User: The target is the conjugative transposon protein TraN from Bacteroides, possibly just one domain: MDYRQQPEAFVYEIGEKRPEKKANVILTDNIIPAGERDQVMSRVYNAKRGIFNKGIVRNKIVFSVNNLHIYDNLLLFTFEIENKSKLPYDIDYIRYYIIDKKTAKLTASQEVDQQALFSENYSPRIEGNGRMKYVIAFDKFTIPDEKVFRIEINEKNGGRHVLFDLENSDIVNVEDI

The starting minibinder has 63 residues: QEEVEVIVFKDGDRYKAYEIDDDQFSSTLYEITGAELDDLLESNDYFFDDDDLFYLLRYRIRR

Backbone model:
Amino acid sequence: MDYRQQPEAFVYEIGEKRPEKKANVILTDNIIPAGERDQVMSRVYNAKRGIFNKGIVRNKIVFSVNNLHIYDNLLLFTFEIENKSKLPYDIDYIRYYIIDKKTAKLTASQEVDQQALFSENYSPRIEGNGRMKYVIAFDKFTIPDEKVFRIEINEKNGGRHVLFDLENSDIVNVEDI
Amino acid sequence: QEEVEVIVFKDGDRYKAYEIDDDQFSSTLYEITGAELDDLLESNDYFFDDDDLFYLLRYRIRR
């Protein structure tokens, strides 16, 4: 999804009295002005890579997290997908969710999707021998003990699915941008 | 001697080889010189020739 259009952020307080001015309050989770958002995303996208040990190589698809930054109440992940095959890679979806680390119990694990707020430079198609680096922003979260943050790509009309996990220790050492 | 699969990143003027375990990147790191990388590339069974990002190599480790 392309979030180039900037949403307006409004913060209003719901009061017990009706003020003289309009008092419809919609609390949003994104209050960063549009120009500031573009600057932050550009700085994050162009930042020197700081994470090298989190990713997966399977079926000639390389999927990694390159950086993680925090700005205000945002977690900003820089991901990279490289298609080392000659066959184009069409992404059906990418999921970002928290799930139980262990599967020793017979009960079904609960998956808690994290909703992306906006992204930069994402495209659902990576040509053969191509690559895509993108930045995606979430409201700040932490990962409970015994759980992981899973990033999972499913290929459209194909079986080159990949996933890898991050733990809370990978999140809590974020750098301010 | 054991063979391991690594992904090699260029970080400035250094090369960092991270071990691949069960298709996933790991925290097991080997720092190598450019000469060592050249030797690995000439003798490797598998590699991606991508100077901008990484190389996939087999790397022999003595234990």

Where does it sit?

Reply: All structures and outcomes here are computed predictions, and real binding may differ. A binder loop runs along the target's G55 to R58 strand, with binder D23 and F25 making backbone hydrogen bonds to V57 and G55. Binder F9 and Y18 rest against target F52, while another binder loop faces target E82, K84 and R131.

User: What do S26->T and F54->Y do? In the binder's loops, S26 grazes target N53, and F54 lies against target V62, E82 and K84.

Reply: This design comes out ahead in the prediction and becomes the reference, the best so far, on which further mutations are made. T26 still only grazes N53. Y54 keeps V62 and hydrogen-bonds to E82, so its hydroxyl may be what helps, though the mutations are not tested separately.

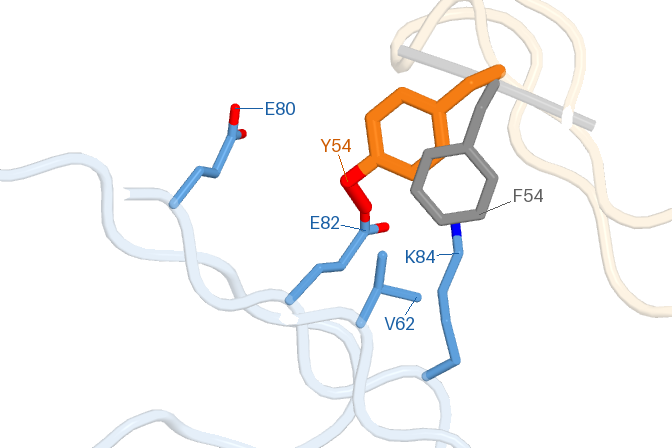
F54->Y is shown with the old side chain gray, the new one orange, and target V62, E80, E82 and K84 blue. Only one of the repeated predictions is pictured each time, with dashes for its possible hydrogen bonds; the text counts only contacts that most of the models share.

User: What about D23->S with L56->R? Besides its backbone bond, D23 forms a salt bridge with target R58; strand residue L56 touches target V57.

Reply: The pair is predicted to destabilize the complex greatly, and the binder has no reliable placement. Losing the salt bridge could hurt, as could putting a charge beside nonpolar V57.

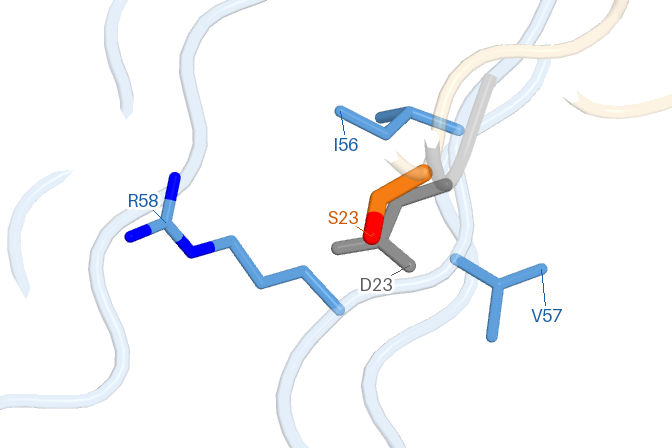
D23->S is shown with target I56, V57 and R58.

User: And Y18->W with L56->Y? Strand residue Y18 rests on target F52 and N53, and L56 on V57.

Reply: That design falls far behind the reference in the prediction. Its pose is uncertain, so crowding by the larger rings is only a guess.

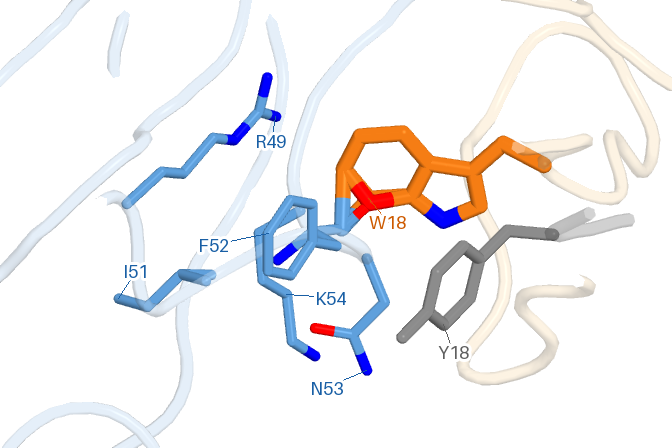
Y18->W appears near target R49, F52 and N53.

User: How do F25->Q and F47->L fare? F25 nestles against target N53 through V57 and S64, while loop residue F47 touches target K84.

Reply: They come out far behind, with no dependable predicted pose. Polar glutamine probably cannot replace the ring's broad packing, although the change at 47 may contribute.

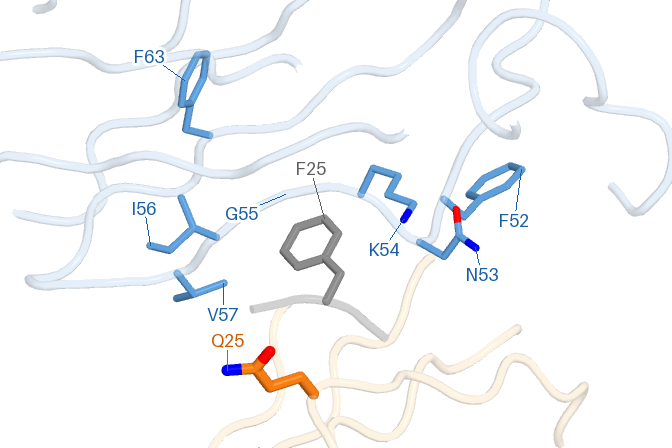
F25->Q is overlaid on the reference pose beside target F52 through V57.

User: Suppose we make Y18->R and D52->Y? Y18 covers target F52 and N53; binder loop residue D52 just reaches target R131.

Reply: Strong destabilization is predicted. No clear arrangement emerges, but arginine may be a poor substitute for a ring against F52.

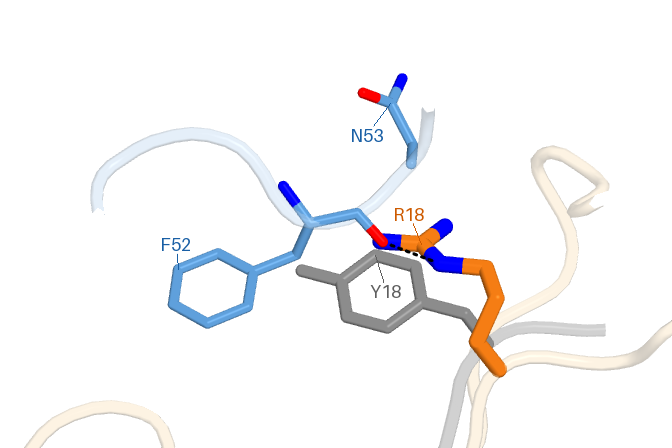
Y18->R is drawn with target F52 and N53.

User: What happens with I20->K and F25->R? Strand residue I20 brushes target V57, and F25 lies along the same target strand.

Reply: The prediction puts this design far behind and cannot place it reliably. Both mutations put positive charge where hydrophobic groups meet V57, which plausibly costs packing.

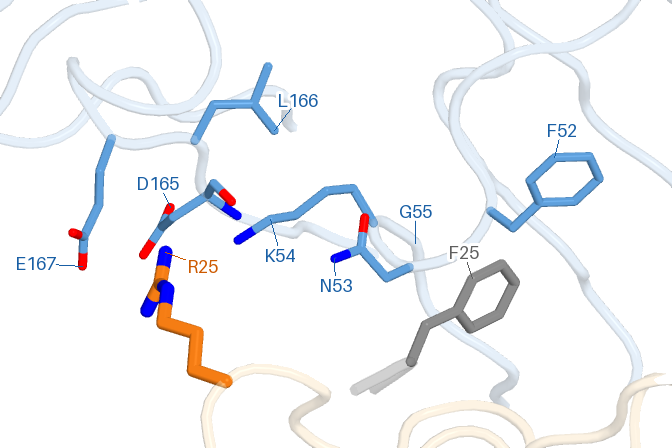
F25->R is superimposed on the reference pose near target F52 through G55 and D165 through E167.

User: How about Q24->G and T26->N, flanking F25? Q24 leans on target I56, and T26 skims target N53.

Reply: Together they are predicted to destabilize the complex severely, leaving the pose unresolved. Glycine removes a side chain and may loosen the loop that pairs with the target strand.

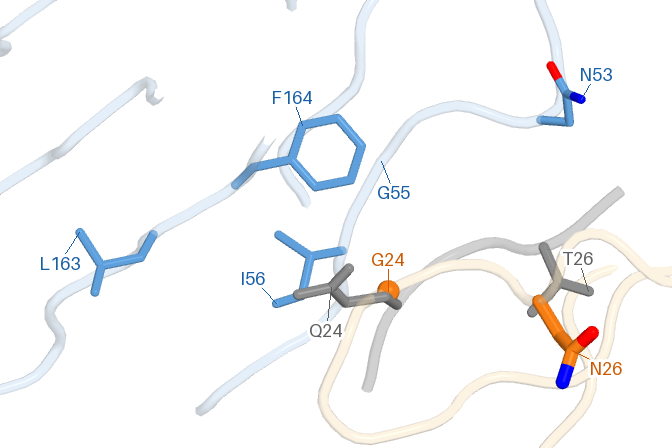
Q24->G and T26->N are shown with target N53, I56, L163 and F164.

User: And D23->N with F25->Y? D23 pairs with target R58, and F25's contacts include target V57 and S64.

Reply: This design lands far behind in the prediction. Both backbone bonds survive and Y25 hydrogen-bonds to S64, but neutral N23 loses the salt bridge. That loss, or the cost of burying a hydroxyl, may outweigh the new bonding.

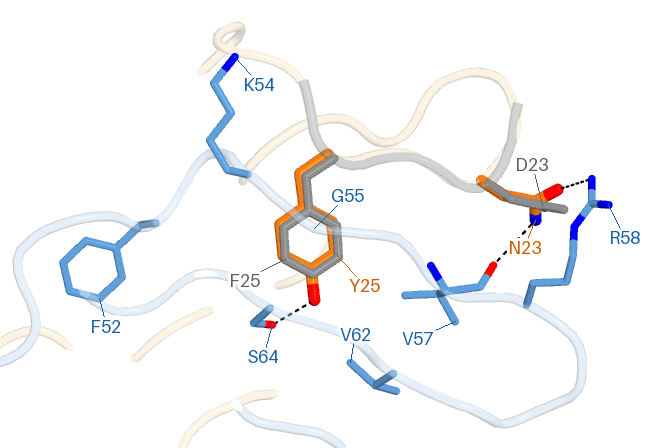
F25->Y and D23->N appear with target G55, V57, R58 and S64.

User: What comes of Y18->E with T26->N? Y18 sits against target F52 and N53, and T26 lightly touches N53.

Reply: The complex is predicted to be much less stable, with no trustworthy pose. Glutamate probably suits the nonpolar face of F52 poorly, though N26 could share the blame.

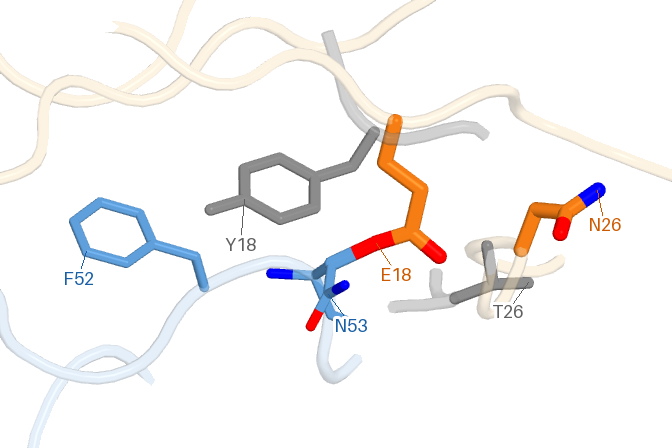
Y18->E and T26->N are drawn beside target F52 and N53.

User: What about T26->H and L56->I? T26 grazes target N53, and L56 contacts target V57.

Reply: They come out far behind in the prediction. I56 keeps V57, but H26 finds no lasting partner, and binder S27 loses its hydrogen bond to N53. Binder D11 and Q24 gain contacts with target F52 and F164, so the contacts do not readily explain so large a drop.

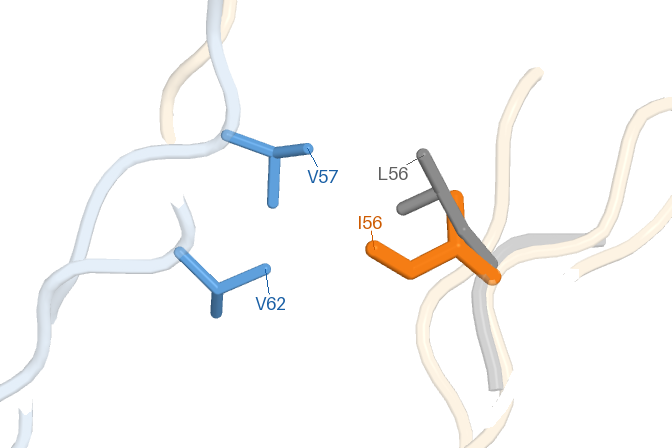
L56->I is shown near target V57 and V62, with the old binder laid onto the new pose.

User: How do the loop mutations D52->H and L53->P do? Binder D52 skims target R131, while L53 has no steady contact in the reference.

Reply: They are predicted to stabilize the complex, and both enter the reference. H52 lightly touches target E82 and R131, and P53 rests against R131. Proline may stiffen the loop in a useful shape, but its share cannot be separated from histidine's.

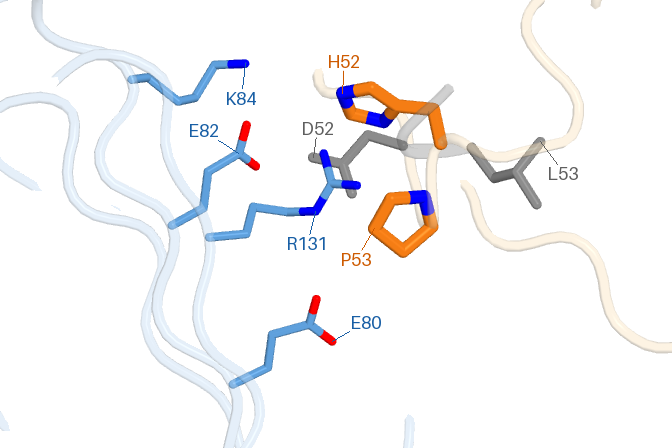
D52->H and L53->P appear with target E80, E82, K84 and R131.

User: And E5->F with L56->M? Strand residue E5 has no regular target partner; L56 now touches target V57 and K84.

Reply: In the prediction this design trails far behind and has no settled placement. There are no reliable contacts to explain why.

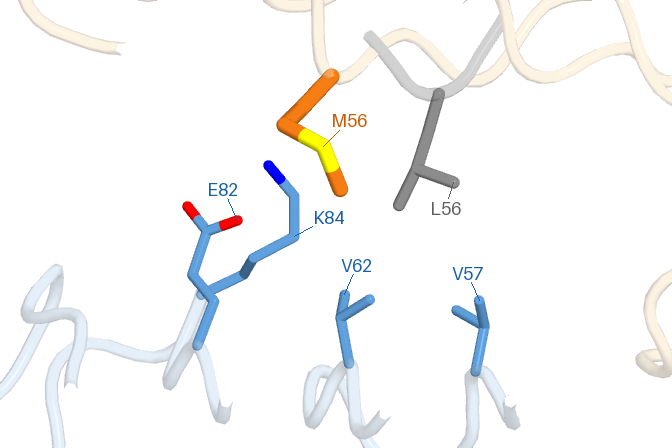
L56->M is overlaid on the reference pose with target V57, V62, E82 and K84.

User: What do D23->E and L56->V give? D23 bonds to the backbone of target V57 and pairs with R58; L56 meets V57 and K84.

Reply: This design comes out ahead in the prediction and is the new reference. E23 keeps the backbone bond and salt bridge while also lying against R58. V56 only brushes target V62, and binder I20 now presses on V57. The longer acid may fit R58 better, or the smaller valine may let the binder settle closer.

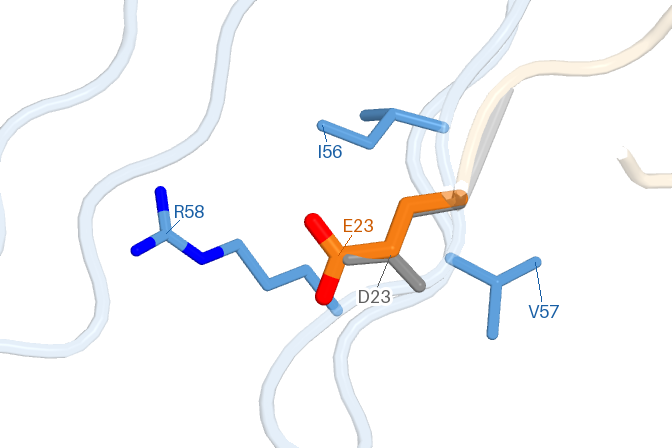
D23->E is drawn with target I56, V57 and R58.

User: How about Y18->V and Q24->Y? Y18 rests on target F52, and Q24 now hydrogen-bonds to the backbone of target L163.

Reply: A large destabilization is predicted. V18 still touches F52, joined by binder D11 and K16, while Y24 trades the hydrogen bond for packing against target I56 and F164. Binder I20, S27 and P53 lose their holds on V57, N53 and R131, suggesting an unfavorable shift across the interface.

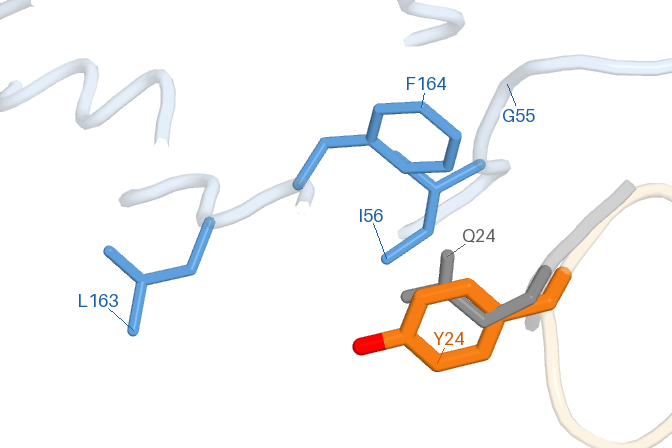
Q24->Y appears among target G55, I56, L163 and F164.

User: What of F25->I with Y54->H? F25 spans target N53 through V57, V62 and S64. Y54 touches target V62 and hydrogen-bonds to E82 and R131.

Reply: The pair comes out far behind in the prediction. I25 keeps its backbone bond but loses K54, I56, V62 and S64, and H54 retains only the bond to E82. Both side chains seem too small to fill their sites.

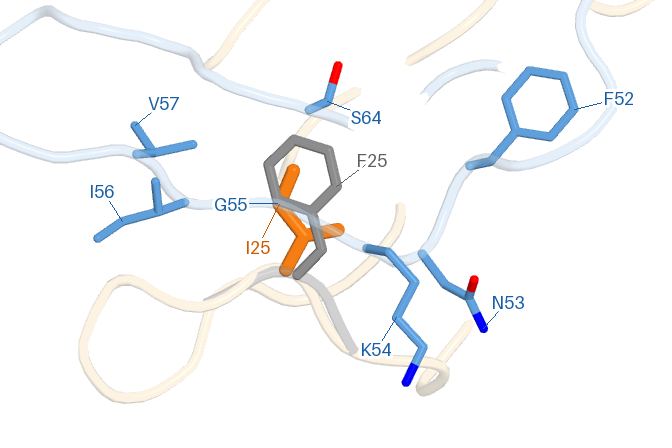
F25->I is shown with target F52 through V57 and S64.

User: And Y18->R with Y54->R? Y18 contacts target F52, and Y54 meets target V62, E82 and R131.

Reply: These are predicted to destabilize the complex heavily, and no convincing pose remains. Lost ring packing is a likely cause, perhaps with repulsion between binder R54 and target R131.

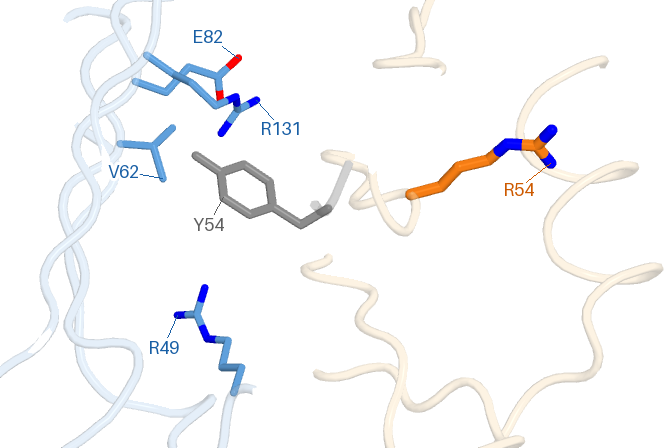
Y54->R is superimposed on the reference pose near target R49, V62, E82 and R131.

User: What happens with P53->L and Y54->F? Binder P53 leans on target R131, and Y54 hydrogen-bonds to E82 and R131.

Reply: Restoring these starting residues puts the design far behind in the prediction, without a reliable placement. Phenylalanine lacks the bonding hydroxyl and leucine frees the loop backbone; either could matter.

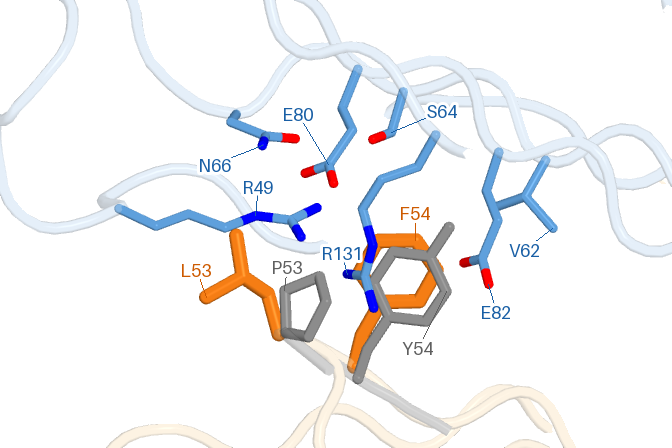
Y54->F and P53->L are drawn with target V62, E80, E82 and R131.

User: How do F9->S and F25->Q fare? Strand residue F9 lies against target R49 and F52, and F25 covers the patch around target G55.

Reply: The prediction leaves them far behind, with the pose undetermined. Replacing both rings with polar groups probably strips away important hydrophobic packing.

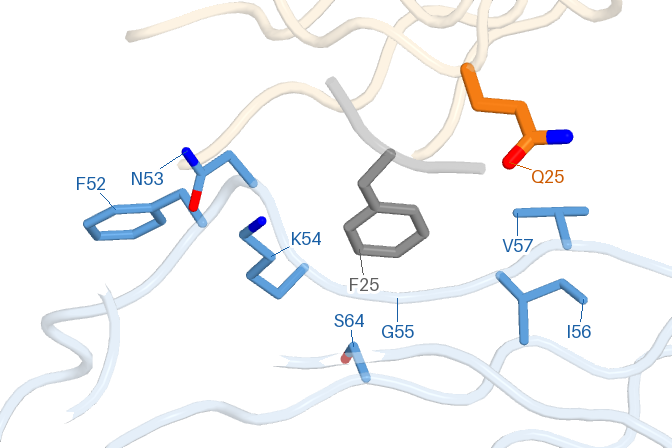
F25->Q is overlaid on the reference pose with target F52 through V57 and S64.

User: Which design is best overall?

Reply: The one carrying D23->E, S26->T, D52->H, L53->P, F54->Y and L56->V comes out far ahead of the start, with a confidently predicted interface.

Its sequence is: QEEVEVIVFKDGDRYKAYEIDDEQFTSTLYEITGAELDDLLESNDYFFDDDHPYYVLRYRIRR

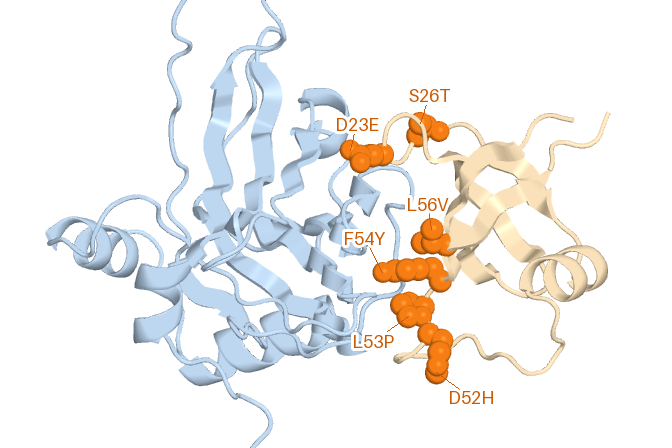
The whole final complex shows the target in pale blue and the binder in pale orange, with side chains that differ from the start as orange spheres.

User: What does this target want from a binder?

Reply: The predictions favor a loop that pairs its backbone with target G55 and V57. That loop carries phenylalanine at 25 for broad packing, an acid at 23 for target R58, and Q24 and S27 to hydrogen-bond with target L163 and N53. On one side, binder F9 and Y18 set aromatic rings against target F52, and D11 pairs with target K48. On the other, binder Y54 bonds to target E82 and R131, with P53 alongside. Modest aliphatic side chains suit binder positions 20 and 56, near target V57 and V62.

The predictions disfavor designs that neutralize position 23, replace Y18, Q24, F25 or Y54, or put a bulky or charged residue at 56. Because every design changes a pair of residues, these preferences for individual positions remain inferences.